User: What is the target, and where does the binder sit on it?

Target sequence: MTGGQGRTPPSSVVLIVEDDALLRMLAADVVEDAGHVAVQARDADEALAILRTRRDIAMVFTDINMPGSMNGLELAYAVRAGWPPIKIVVASGRIRLSPAEMPPECDFLGKPYLMSDLTAQLQSLAGRNPICA

Starting binder sequence: GETEEETLERLRAELLRDMKAFLREREREIRAAGPAGSPEELRLRLERSRILTQEKFGPIFDEIERRREALRQ

A model of the two together, with the target as the first chain:
């Protein structure tokens, strides 16, 4: 039971990278229901532009199968290399990638996934991810 | 009064609310059926849920988006 007027610290910012507009809208809503801020990108190019202009992204949630110049796996590698503290969750409907093909320290979510599966990933942000440990 | 843009935003919010309720109901049904006998059985249950969701809500979403694109012209 939470106290009366206490405010939590500022919400974490979650970058959602998904080309399907319906799924992107649903994922953003799940993020916001969990008390975080959702930022949406339709492809990897938009995601990288956002990452270069924002310093507050705590998590990137990306679908692997995206059209465009870069797929979600390539994006995950770029994020791991350029922004090491960011939590990366990769959603894939095809289980043909070996663990060696994925970036290090990347969480995986099989598609199709339940809304509760995404919520569980967001709970690690609520427990917080200090810049250092 | 309410603009077309405001109307469409409200309709998108209602669609999202209904879709979430539908998905939660599907999730309860999957859990109530008991543990899946295999990972492939679980995937089939989840895939069916996704297909039903797209069939029920996809056309409504597409119509709302089409009307929104018309406003951006």
């Amino acid at each position: 039971m939470t106290g009366g007027q206490g405010r939590t610290p500022p919400s974490s910012v979650v970058l959602i990278v998904e080309d399907d507009a319906l799924l992107r809208m649903l994922a953003a809503d799940v993020v916001e229901d969990a008390g975080h801020v959702a930022v949406q990108a339709r492809d990897a190019d938009e995601a990288l532009a956002i990452l270069r202009t924002r310093r507050d992204i705590a998590m990137v949630f990306t679908d692997i199968n995206m059209p465009g110049s870069m797929n979600g796996l390539e994006l995950a590698y770029a994020v791991r290399a350029g922004w090491p503290p960011i939590k990366i969750v990769v959603a894939s409907g095809r289980i043909r990638l070996s663990p060696a093909e994925m970036p290090p320290e990347c969480d995986f979510l099989g598609k199709p996934y339940l809304m509760s599966d995404l919520t569980a990933q967001l709970q690690s942000l609520a427990g917080r991810n200090p810049i250092c440990a | 009064g309410e603009t077309e843009e405001e109307t469409l935003e409200r309709l998108r919010a209602e669609l999202l609310r209904d879709m979430k309720a539908f998905l939660r109901e599907r999730e309860r049904e999957i859990r109530a059926a008991g543990p899946a006998g295999s990972p492939e059985e679980l995937r089939l249950r989840l895939e069916r849920s996704r297909i039903l969701t797209q069939e029920k809500f996809g056309p409504i979403f597409d119509e709302i988006e089409r009307r929104r694109e018309a406003l951006r012209q």

Reply: The target is a CheY-like chemotaxis protein from Hyphomicrobiales. The site combines a helix, carrying nonpolar A21, L22, M25 and L26 and acidic D29 and D33, with a nearby loop that runs from P112 through L114 into the helix at M115. The binder, a 73-residue minibinder, lays two helices against this surface. All structures and binding effects described here are computed predictions, not measurements.

User: What does R24Y do in the binder's first helix?

Reply: R24Y is predicted to be harmless, with no clear gain. The arginine only grazes target D33 and M115, whereas the tyrosine rests against M115. An aromatic ring suits a methionine neighbour, but the closer contact brings no evident advantage. The starting design remains the running best.

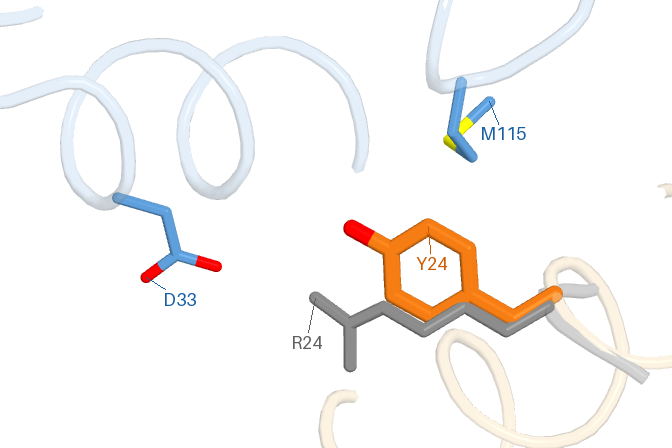
R24Y beside target D33 and M115, with the old side chain in gray, the new one in orange and target residues in blue. Dashes in these pictures mark polar contacts in a single prediction; only those that persist from model to model count as bonds in the text.

User: And R31Q, further along that helix?

Reply: R31Q leaves the modelled interaction about the same. The arginine lightly brushes target L114 and S116. The variant cannot be placed reliably, so the glutamine's contacts are unknown, and the mutation is not kept.

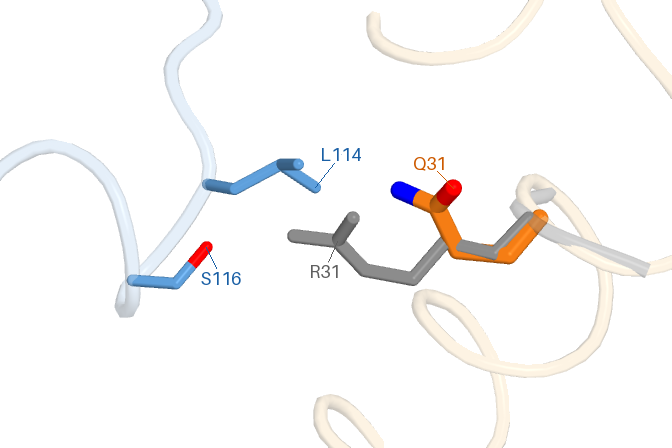
R31Q near target L114 and S116, with the variant laid onto the earlier design's pose.

User: What about L16V in the binder?

Reply: L16V is predicted to be harmless. This first-helix leucine lies against target M25, L26 and D29, and the shorter valine keeps M25 and D29 while losing L26. Reaching L26 from here seems dispensable. The running best is unchanged.

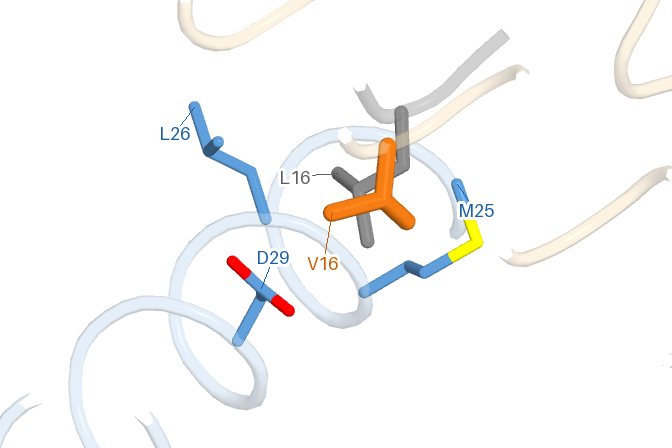
L16V with target M25, L26 and D29.

User: How does F61W fare in the binder's second helix?

Reply: With F61W the modelled interaction gets weaker. Phenylalanine covers a nonpolar patch formed by target A21, L22 and M25. Tryptophan may be too bulky for it, though the variant's placement is too uncertain to confirm that. Phenylalanine stays.

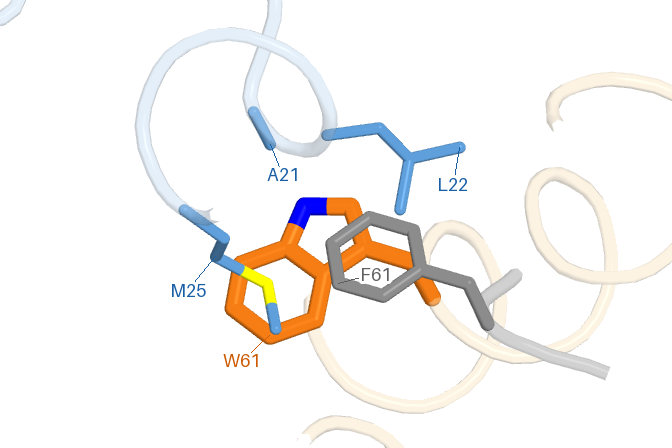
F61W with target A21, L22 and M25.

User: What happens with L42R, also in the second helix?

Reply: L42R is predicted to be helpful. The leucine has no consistent contact with the target, and the arginine just reaches target L114. So light a touch hardly explains the gain. A positive charge might suit the surroundings, which include target D117, but no salt bridge from this arginine appears. L42R joins the running best.

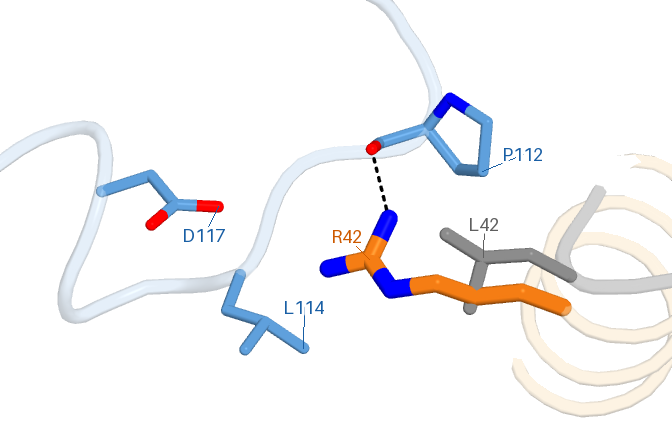
L42R near target P112, L114 and D117, with the old binder laid onto the new pose.

User: And adding L46V, a turn further along?

Reply: L46V makes the modelled interaction stronger. In the running best, the leucine sits against only target P112, while valine meets P112, Y113 and L114. A compact nonpolar side chain may let the helix settle closer to this loop. The running best now carries L42R and L46V.

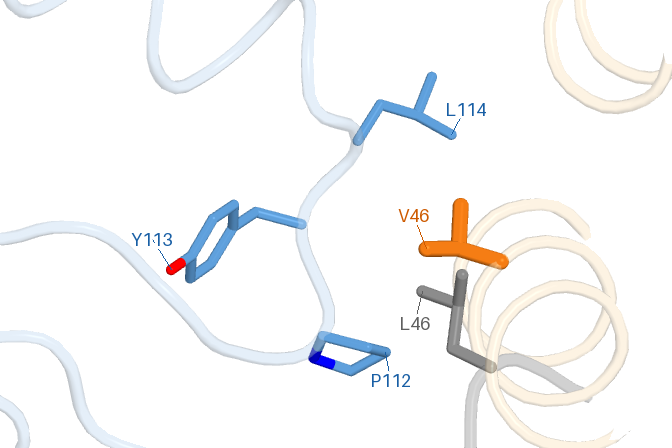
L46V with target P112, Y113 and L114.

User: What does R12Q do in the binder's first helix?

Reply: R12Q is predicted to be harmless. Both arginine and glutamine lean on target M25, suggesting that this contact uses the side chain's carbon stem more than its charge. The running best keeps arginine.

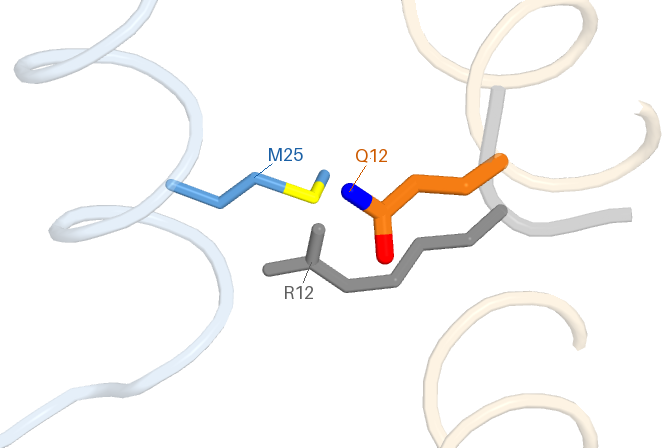
R12Q beside target M25.

User: What if binder position 16 takes a ring, with L16F?

Reply: The modelled interaction gets much weaker with L16F. In the running best, leucine fits against target M25 and D29, but the phenylalanine variant has no dependable placement. Since the smaller valine is tolerated earlier, crowding by the rigid ring is a reasonable inference. Leucine stays.

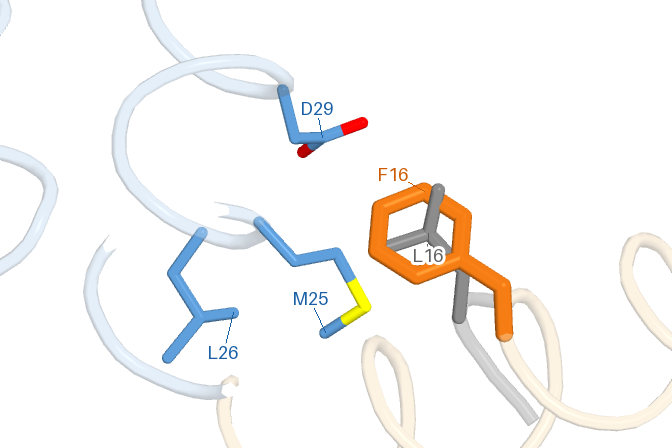
L16F with target M25, L26 and D29.

User: How about K20R, in the same binder helix?

Reply: K20R is predicted to be harmful. Lysine lies along target D29 and forms salt bridges with D29 and D33. Arginine retains the bridges but loses the close packing on D29. Charge alone thus seems insufficient, and lysine's slimmer tip may fit better. The mutation is dropped.

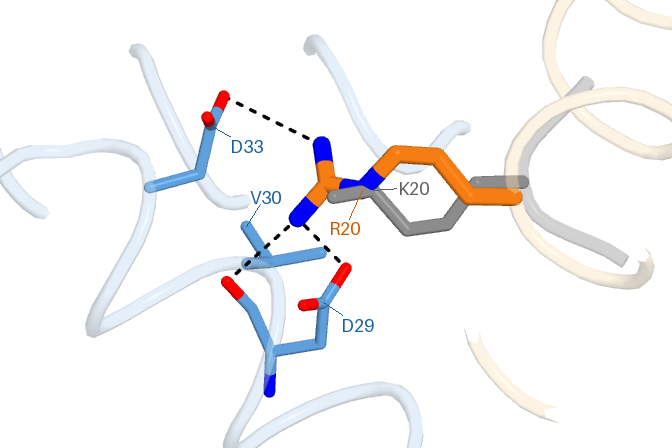
K20R with target D29, V30 and D33.

User: What comes of the binder mutation M19Q?

Reply: M19Q is predicted to be very harmful. This first-helix methionine nestles against target L22 and L26. Glutamine is similar in length, but its polar amide is probably a poor partner for leucines. That remains an inference, because the variant's position on the target is unresolved. Methionine is retained.

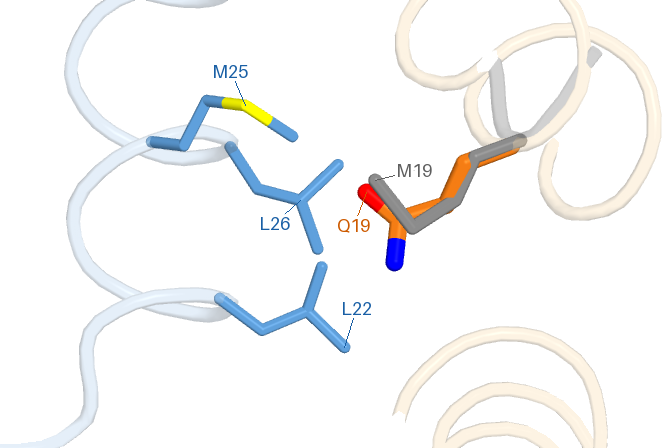
M19Q near target L22, M25 and L26, with the variant laid onto the earlier design's pose.

User: And reversing a charge in the binder's second helix, with E47R?

Reply: After E47R the modelled interaction is essentially unchanged. Glutamate and arginine each only skim target P112, so the sign of the charge appears to matter little at this edge. The running best stays as it is.

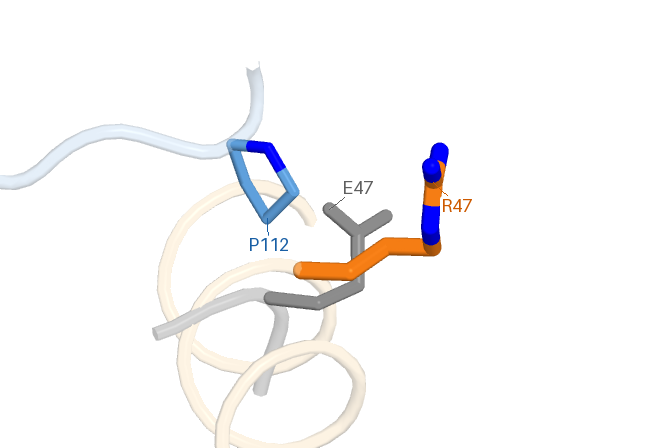
E47R beside target P112.

User: What does the trial of binder M19F show?

Reply: M19F makes the modelled interaction much weaker. Methionine's contacts with target L22 and L26 give way to an arrangement too uncertain to interpret. Together with M19Q, this suggests that the position needs both nonpolar character and a slender, flexible shape. The mutation is not carried forward.

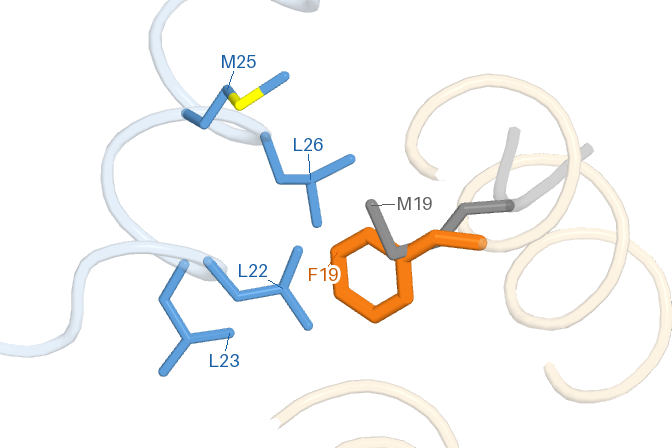
M19F with target L22, L23, M25 and L26.

User: How does the binder fare with L16M?

Reply: L16M is predicted to be harmful. Methionine meets target M25 and D29 just as leucine does, so the contacts do not explain the loss. Across the variants here, compact branched side chains seem to fit better than a longer chain or a ring. Leucine remains in the running best.

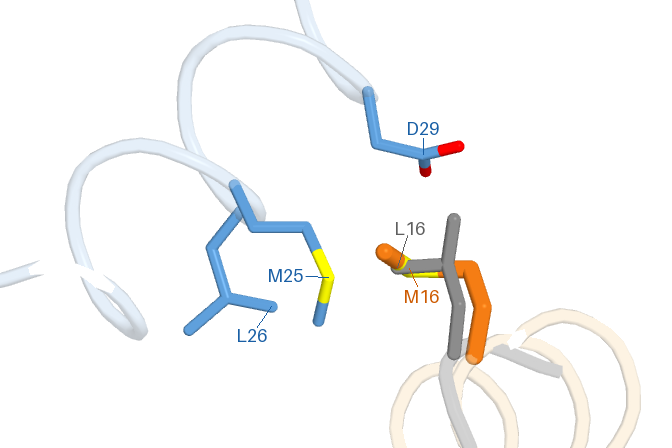
L16M with target M25, L26 and D29.

User: What about K20I in the binder?

Reply: With K20I the modelled interaction gets far weaker. Isoleucine touches target L26, D29 and M115, but cannot form lysine's salt bridges to D29 and D33. Elsewhere, binder V46 loses its contact with target Y113. The new nonpolar packing apparently cannot make up for the lost charge pairing, and lysine stays.

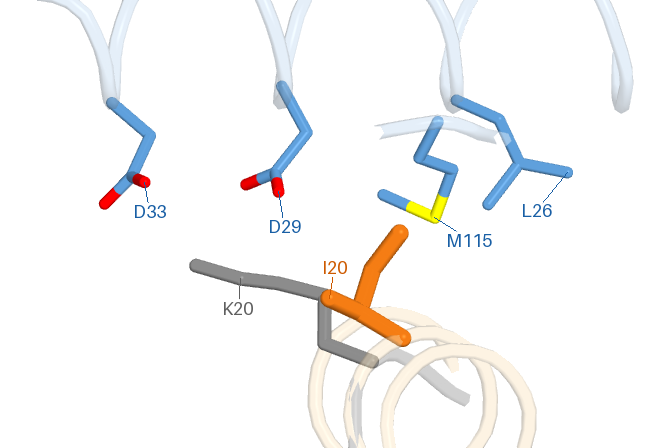
K20I with target L26, D29, D33 and M115.

User: And L23W, in the binder's first helix?

Reply: L23W is predicted to be harmful. The leucine sits snugly on target L26, while tryptophan gives that up for glancing contacts with target Y113, L114 and M115. The large ring probably cannot occupy the same space. The running best keeps leucine.

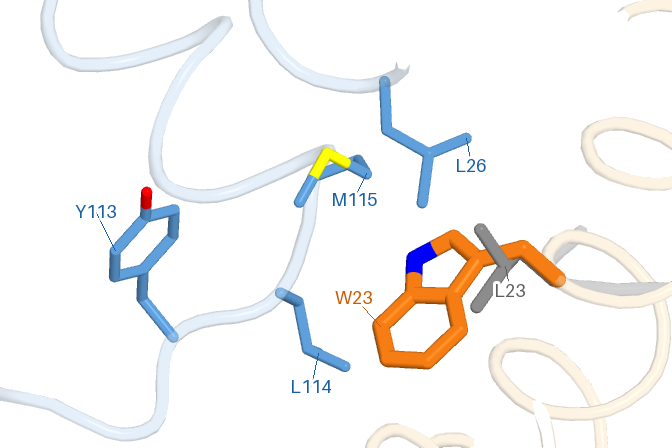
L23W with target L26, Y113, L114 and M115.

User: What does E27M do, a turn further along?

Reply: E27M weakens the modelled interaction greatly. In the running best, glutamate rests on target L114 and hydrogen bonds to the backbone of target M115 and S116, as well as to the S116 side chain. A carboxylate suits the exposed backbone NH groups at the start of a helix, and methionine cannot replace it in that role. This is a likely cause, although the variant has no trustworthy placement. Glutamate stays.

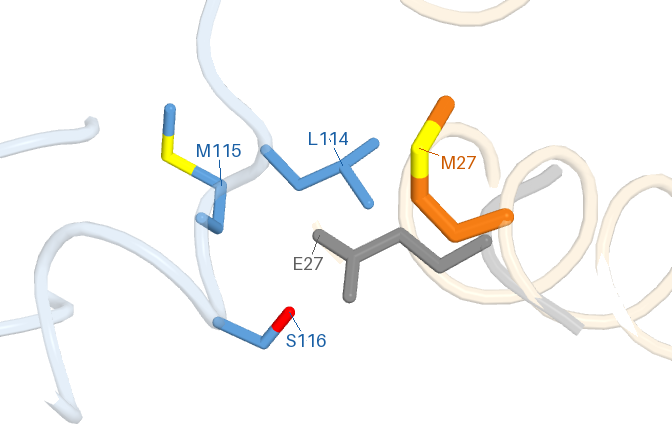
E27M near target L114, M115 and S116, with the variant laid onto the earlier design's pose.

User: How about R48M, in the binder's second helix?

Reply: R48M is predicted to be very helpful. The arginine makes no lasting contact with the target, whereas methionine settles against target L114. The interface also shifts elsewhere: binder I30 meets target L114, binder M19 reaches target M25, and binder R31 forms a salt bridge with target D117. In exchange, binder L16 leaves target M25, and binder R43 and V46 leave target P112. The gain may come from enclosing L114 in nonpolar side chains, together with this wider adjustment. R48M enters the running best.

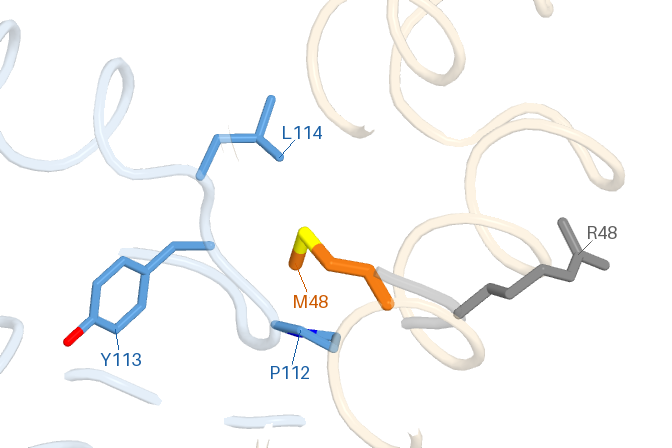
R48M with target P112, Y113 and L114.

User: Which design is best overall?

Reply: It is the one carrying L42R, L46V and R48M. Its modelled interaction is far stronger than that of the starting design, and its interface is predicted with confidence.

Final binder sequence: GETEEETLERLRAELLRDMKAFLREREREIRAAGPAGSPEERRLRVEMSRILTQEKFGPIFDEIERRREALRQ

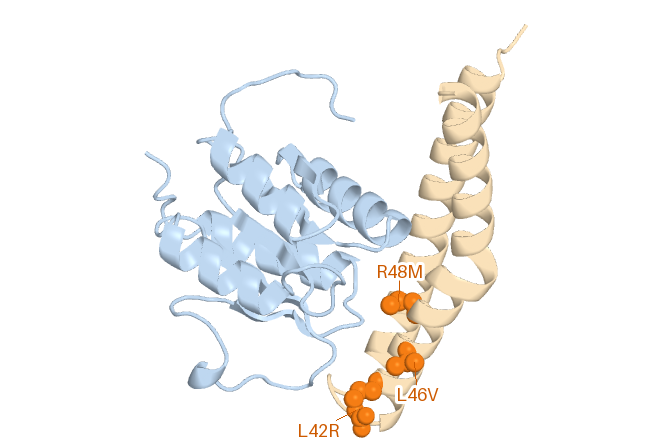
The whole final complex, with the target in pale blue, the binder in pale orange and the side chains of L42R, L46V and R48M as orange spheres.

User: So what does this target want from a binder?

Reply: Along the target's nonpolar helix face, the predictions favor closely sized hydrophobic side chains. Binder M19 lies on target L22, M25 and L26, binder L23 on target L26 and M115, and binder F61 on target A21, L22 and M25. Binder position 16 does best with leucine or valine.

They also favor specific polar partners: lysine at binder position 20 for target D29 and D33, and glutamate at binder position 27 for target S116. In the final model, binder R31 and R45 pair with target D117, though no trial isolates those bridges.

Near the target loop, the favored binder residues are arginine at 42, a small valine at 46 and methionine at 48, which joins binder I30 around target L114. The mutations tried at binder positions 12, 24 and 47 make little predicted difference.

On the binder, the predictions argue against bulkier aromatic side chains at 16, 19, 23 and 61, methionine at 16, a polar amide at 19, and nonpolar replacements at 20 or 27. Even arginine in place of lysine at 20 is expected to weaken binding.